# Side-chain preferences of a minibinder designed against RsfS

The target is the ribosomal silencing factor RsfS from Nitrospirota. Its binding site spans a stretch of β-sheet and the neighbouring helices and loops, combining aromatic and aliphatic side chains with acidic and polar ones.

Target sequence: MSVSESKAKALAVASAILDKKATDVLILHIAKLTSVADYLVIGSGDSERQARAMADHVGDVLTAQGHRPLSTEGASSAKWVVMDFGDVIVHIFQKDIREHYALERLWGDAGQIRLPEERAVKAAPPTRTATRPARTRKRV

Starting binder, 66 residues: MSKKISAKRLIRLFKSLSPAVLKLKGKISEEELYEIFKEELANVPEDADIPELFEIAEKIAERLKQ

Here is the predicted structure of the unmutated complex.
Amino acid sequence: MSVSESKAKALAVASAILDKKATDVLILHIAKLTSVADYLVIGSGDSERQARAMADHVGDVLTAQGHRPLSTEGASSAKWVVMDFGDVIVHIFQKDIREHYALERLWGDAGQIRLPEERAVKAAPPTRTATRPARTRKRV
Amino acid sequence: MSKKISAKRLIRLFKSLSPAVLKLKGKISEEELYEIFKEELANVPEDADIPELFEIAEKIAERLKQ
């Protein structure tokens, strides 16, 4: 069956957390790997407050589209929040938790969409060797 | 005592937290996985946070590689 609805939902989630200044935003296409969901959306915040704001905003945006979460876990500490919308599951981390557990490395066989593509390039540490033309941050 | 996270909800969470179960595709049924989860969760507090649940998921995945 077409997955265009699930992909659109995943993109709406990614957009919602980017509105709250999420970093390292990644969509993993897992439909071929598991029956539990079609997509994971992963993002990071700098603090408990930002992570909570990201989760709240995802909830608001998706509810306005008619999608209420089946469950939300971990919101109390907001170290690692998991929001389950059925075909899309959202993982929101504080940055040190993201780095420690490296969830995206564990899903290495999944198709990946990193968002925003330009911002992801700028958010990464500068590469020591240019594999493609570097933009404005090359000077340091 | 209050409610515990349901085993069904936790299995869904586990599958989103730990991709190691993907290597078990076709090797174990959902019902067998549920029973293993019940064993491993017997002593987990109701208010366990996601990092604790992730550690349990990794333990289960290691057990199932046998």

All structures and outcomes here are computed by modelling the interface, not measured. The binder initially meets RsfS through helix 1, helix 3 and adjoining loops. Each step mutates the best design so far, called the reference, and is compared with it.

## 1. Lys15Trp

Binder Lys15, in helix 1, rests against target Val36. Tryptophan is predicted to be tolerated, with little change in affinity, and the starting design remains the reference. The indole also lies against Val36, so its extra surface apparently adds nothing useful.

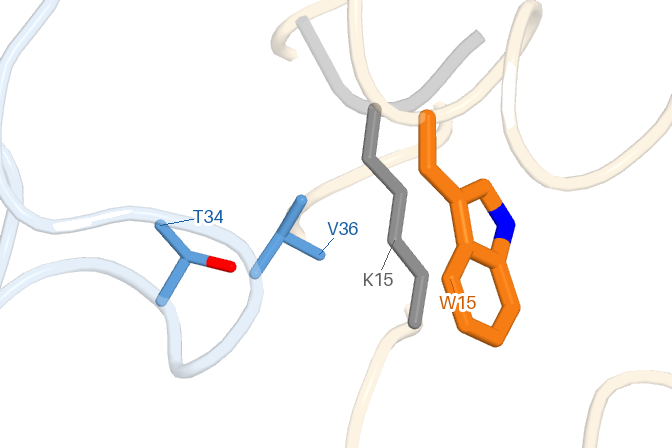
Lys15Trp beside target Thr34 and Val36, with the old side chain in gray, the new one in orange and target residues in blue. Each close-up shows one of several predicted models, with close polar atoms joined by dashes; the description keeps to bonds found in a majority of the models.

## 2. Leu22Glu

Binder Leu22 sits in the loop after helix 1, touching target Thr34 and Trp107. With glutamate, predicted affinity increases, and the variant becomes the reference.

Glu22 keeps the Thr34 contact but leaves Trp107. Elsewhere, binder Ser16 gains hydrogen bonds to target His91 and Trp107, and binder Ile5 reaches target Glu73, while binder Phe54 parts from target Leu106. Removing a bulky hydrophobic group from the loop may let helix 1 settle more favorably.

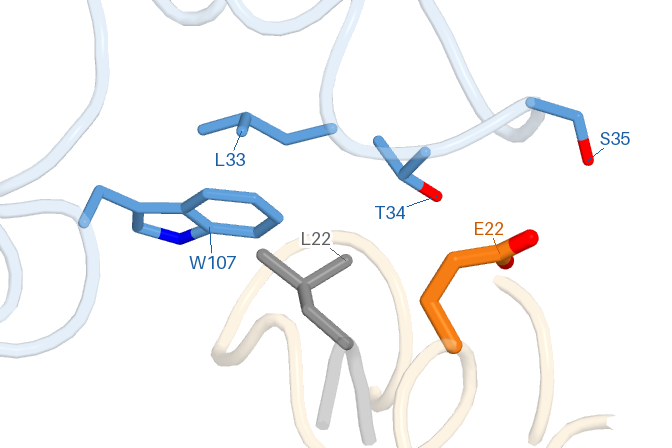
Leu22Glu with target Leu33, Thr34, Ser35 and Trp107.

## 3. Asp49Arg

Just before helix 3, binder Asp49 forms a hydrogen bond with target Ser77. Arginine is expected to reduce affinity sharply and is not kept. The variant cannot be placed reliably on the target, so its contacts are unknown. A long, positive side chain probably cannot stand in for a short hydrogen-bond acceptor, particularly near target Lys79.

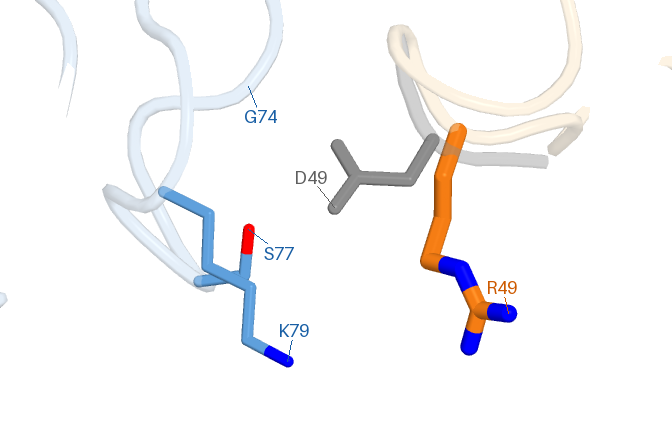
Asp49Arg with target Gly74, Ser77 and Lys79.

## 4. Leu13Gly

Leu13, in binder helix 1, lies against Val82 on the target's sheet. Predicted affinity decreases with glycine, and the reference stands.

Gly13 makes no lasting contact, and its neighbour Arg12 loses its hold on target Val36. A new hydrogen bond from binder Glu55 to target Tyr101 does not make up the difference. Lost hydrophobic packing is the likely cause, perhaps compounded by glycine's flexibility.

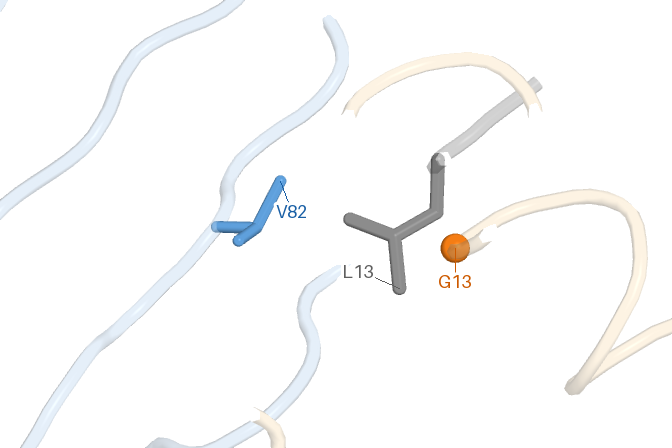
Leu13Gly beside target Val82.

## 5. Glu22Asp

Binder Glu22 touches target Thr34, and aspartate shortens it by one methylene. Predicted affinity is essentially unchanged, so the reference keeps glutamate. Asp22 stays against Thr34 and forms hydrogen bonds with it and with the backbone of target Ser35. These bonds may do little more than replace ones otherwise made with water.

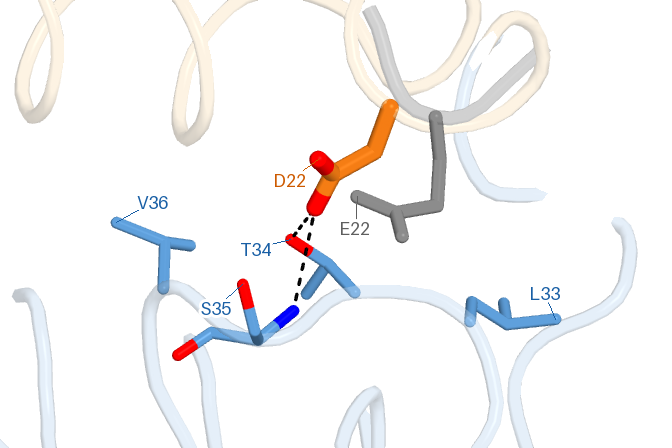
Glu22Asp alongside target Leu33, Thr34, Ser35 and Val36.

## 6. Arg12Val

From helix 1, binder Arg12 forms a salt bridge with target Asp84, donates hydrogen bonds to the backbone of target Val36 and Gly86, and leans on Val36. Valine is predicted to be damaging and is not carried forward.

Val12 has no stable partner, and binder Ser16 loses its packing with target Ile89 and a hydrogen bond to target His91. Valine presumably lacks the reach, charge and donor groups needed to link these parts of the site.

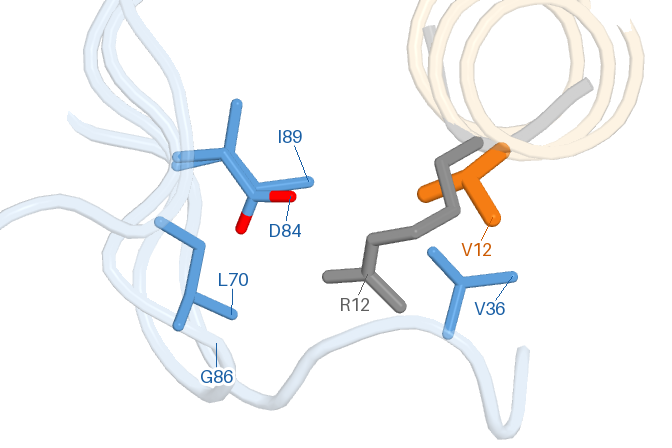
Arg12Val among target Val36, Leu70, Asp84, Gly86 and Ile89.

## 7. Leu17Glu

Binder Leu17, in helix 1, contacts target Trp80 and Leu103, and its backbone forms a hydrogen bond with target Trp107. Glutamate brings a large decrease in predicted affinity, leaving the reference in place. No dependable bound arrangement emerges. Burying a carboxylate among nonpolar side chains is probably too costly, because it must shed water without gaining a countercharge.

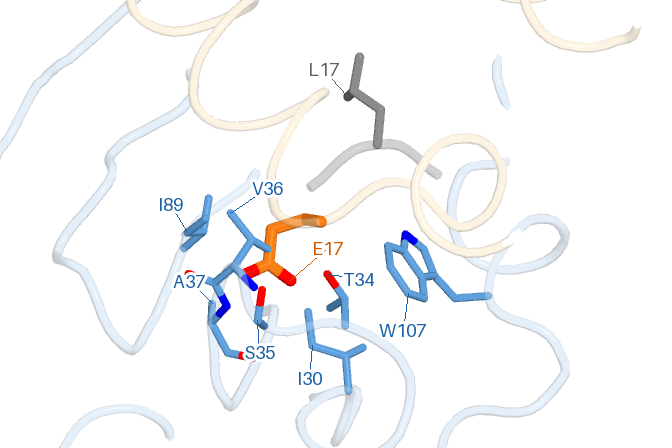
Leu17Glu laid onto the reference pose, with target residues including Val36, Ile89 and Trp107.

## 8. Leu13Ala

This mutation trims binder Leu13, which contacts target Val82, to a methyl side chain. It is expected to reduce affinity, and leucine stays. Ala13 makes no persistent target contact, and binder Arg12 loses its hydrogen bond to the backbone of target Val36. Since alanine suits helices well, the losses with both alanine and glycine point to missing side-chain bulk more than to helix instability.

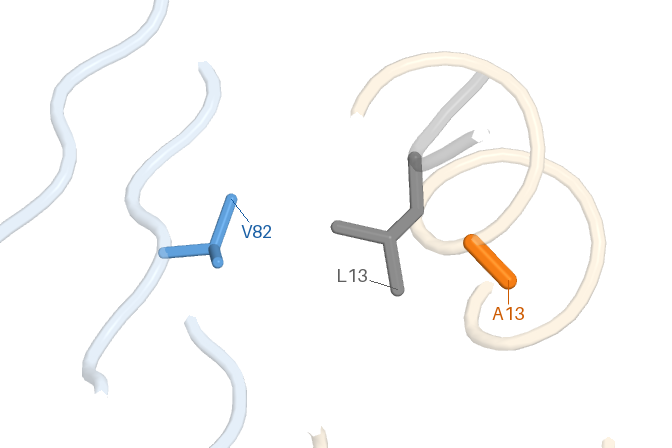
Leu13Ala beside target Val82.

## 9. Arg12Ser

Serine replaces binder Arg12, the partner of target Asp84, Val36 and Gly86. Predicted affinity decreases, and the reference is retained. Ser12 does not engage the target consistently, and binder Ser16 again loses a hydrogen bond to target His91. A small polar residue thus shares valine's shortcoming, suggesting that arginine's length and charged tip are what matter.

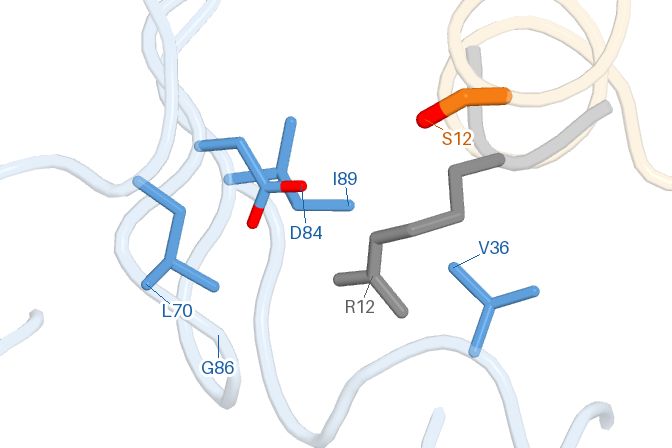
Arg12Ser among target Val36, Leu70, Asp84, Gly86 and Ile89.

## 10. Leu24Pro

Binder Leu24 lies in the loop after helix 1 and has no regular contact with RsfS. Proline is predicted to be advantageous, making Leu22Glu/Leu24Pro the reference.

Pro24 also stays off the target, but other contacts shift. Binder Glu22 gains a hydrogen bond to target Ser35, and binder Leu13 and Phe54 meet target Glu73 and Leu106, respectively. Binder Arg9 and Leu17 lose their respective contacts with target Ser71 and Leu103. Proline restricts the backbone, so it may act indirectly by holding the loop in a suitable shape.

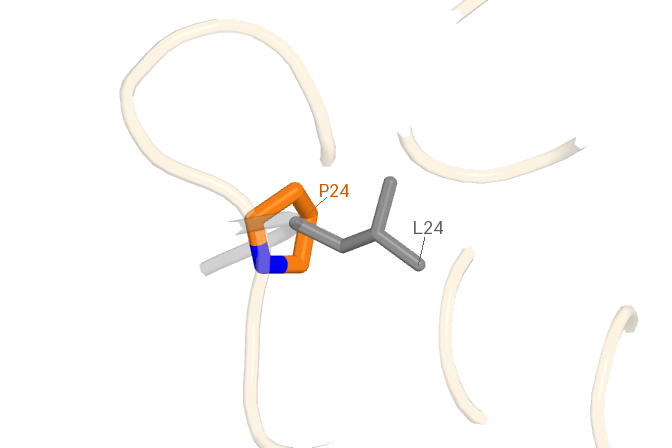
Leu24Pro, with no target residue close enough to be drawn.

## 11. Lys15Leu

Leucine takes the place of binder Lys15, next to target Val36. The mutation is expected to reduce affinity and is dropped. Leu15 still touches Val36, while binder Leu13 loses contact with target Glu73. Lysine, tryptophan and leucine all reach Val36, so that contact does not explain why they fare differently.

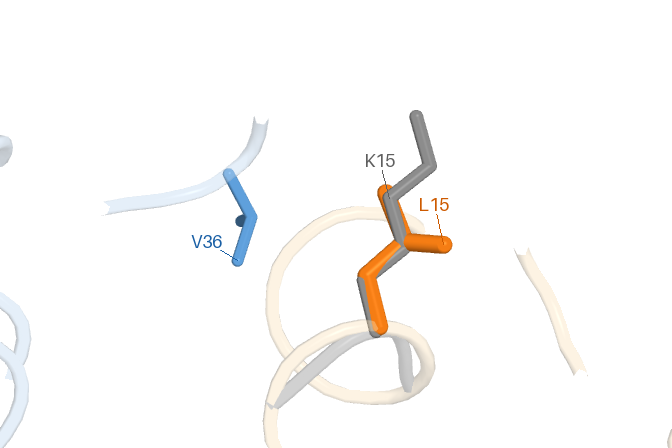
Lys15Leu beside target Val36.

## 12. Glu22Phe

Binder Glu22 now rests on target Thr34 and forms hydrogen bonds with both Thr34 and Ser35. With phenylalanine, predicted affinity decreases steeply, and the reference is unchanged. Phe22 loses these interactions and finds no stable replacement. The rigid ring is probably too large to sit against this target loop.

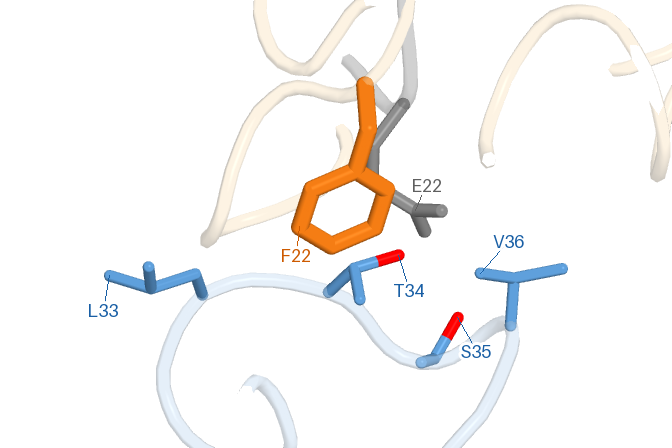
Glu22Phe alongside target Leu33, Thr34, Ser35 and Val36.

## 13. Pro19Arg

Binder Pro19, just beyond helix 1, nestles against target Leu106 and Trp107. Arginine is predicted to be severely damaging, so proline remains.

Arg19 nevertheless engages the target, touching Leu33 and Trp107, donating a hydrogen bond to the Leu106 backbone and forming a salt bridge with Asp109. Meanwhile, binder Leu13 and Ser16 lose their respective packing with target Glu73 and Ile89. Proline's compact, rigid fit seems to be worth more than the new interactions of a flexible side chain.

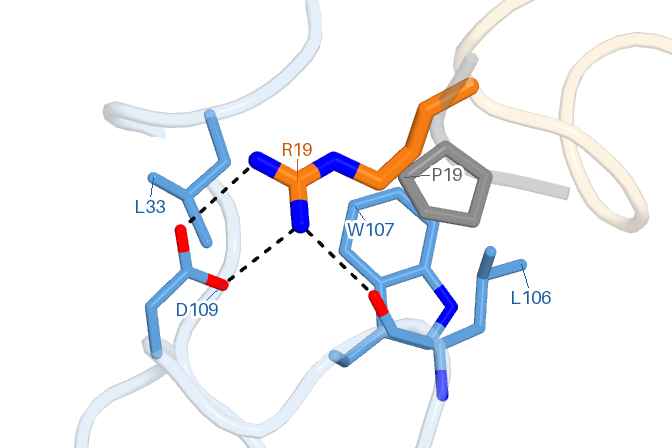
Pro19Arg with target Leu33, Leu106, Trp107 and Asp109.

## 14. Phe54Ile

In helix 3, binder Phe54 sits among target Trp80, Tyr101 and Leu106. Isoleucine is expected to reduce affinity greatly and is not adopted. Ile54 reaches only Trp80. Hydrophobic character alone appears insufficient here, and spanning the patch probably takes the length and flat face of an aromatic ring.

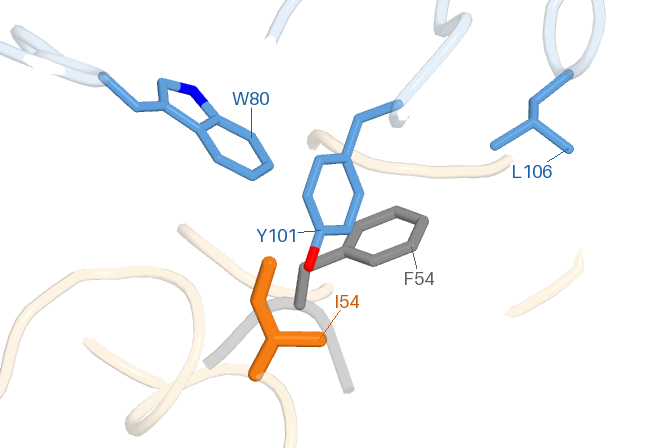
Phe54Ile with target Trp80, Tyr101 and Leu106.

## 15. Glu22Ala

Alanine removes the carboxylate of binder Glu22, a residue hydrogen-bonded to target Thr34 and Ser35. The mutation is expected to enhance affinity substantially, and it joins Pro24 in the new reference.

Ala22 fits against target Thr34 and Trp107 and bonds to Thr34 through its backbone, while binder Lys23 gains contact with target Leu33. A small side chain plausibly lets the binder and target loops draw together. This also suggests that glutamate's earlier advantage came from removing leucine more than from adding charge.

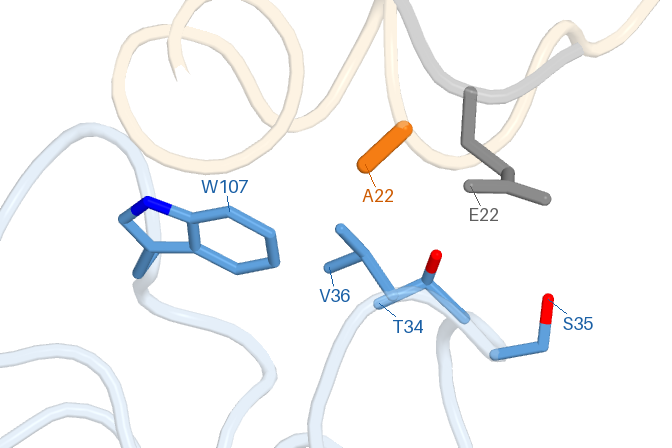
Glu22Ala with target Thr34, Ser35, Val36 and Trp107.

## 16. Leu17Glu

Glutamate again replaces binder Leu17, which in the current reference contacts target Trp80. It is predicted to be highly damaging, and the reference holds. As before, the variant has no reliable placement on RsfS. The altered loop apparently cannot offset the cost of putting a charge on this hydrophobic surface.

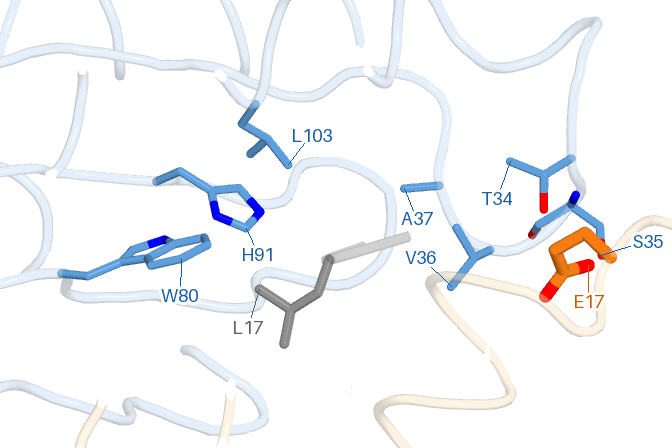
Leu17Glu laid onto the reference pose, with target residues including Trp80, His91 and Leu103.

## The resulting design and what the predictions favor

The best design is Leu22Ala/Leu24Pro, reached in step 15. Its predicted affinity is far higher than that of the starting binder, and its interface is modelled with confidence.

Final sequence: MSKKISAKRLIRLFKSLSPAVAKPKGKISEEELYEIFKEELANVPEDADIPELFEIAEKIAERLKQ

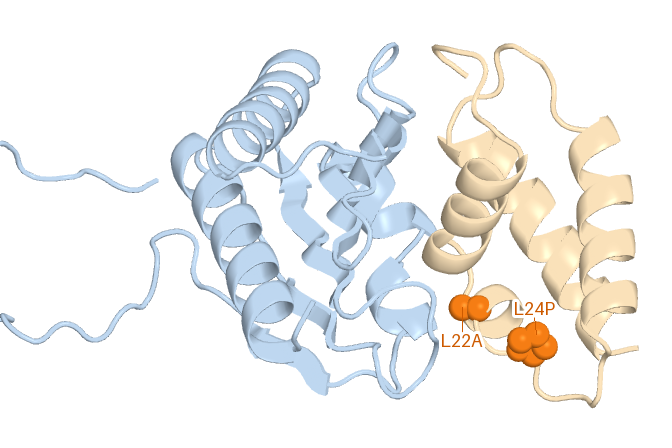
The final complex, with RsfS in pale blue, the binder in pale orange and the side chains of Leu22Ala/Leu24Pro as orange spheres.

The predictions favor a closely fitted hydrophobic centre. Binder Leu13 covers target Val82, binder Leu17 meets target Trp80, and binder Pro19 sits against target Leu106 and Trp107. The aromatic ring of binder Phe54 spans target Trp80, Tyr101 and Leu106. Binder Ser16, Ile50 and Pro51 also contact this surface, although no mutation tests them.

Around that centre, the favored binder has a long, positive Arg12 to reach target Asp84 and nearby backbone groups, and a short acceptor, Asp49, for target Ser77. Its loop does best with a small residue at position 22, close to target Thr34 and Trp107, and proline at position 24. At binder position 15, lysine and tryptophan fare alike, while leucine is disfavored.

The largest predicted losses come from placing charge at binder position 17 or 19, reversing it at 49, adding an aromatic ring at 22 or removing the one at 54. Shortening residue 12 or 13 is also best avoided. Overall, the predictions favor preserving these anchors and refining the fit of the loop over simply adding hydrogen bonds or salt bridges.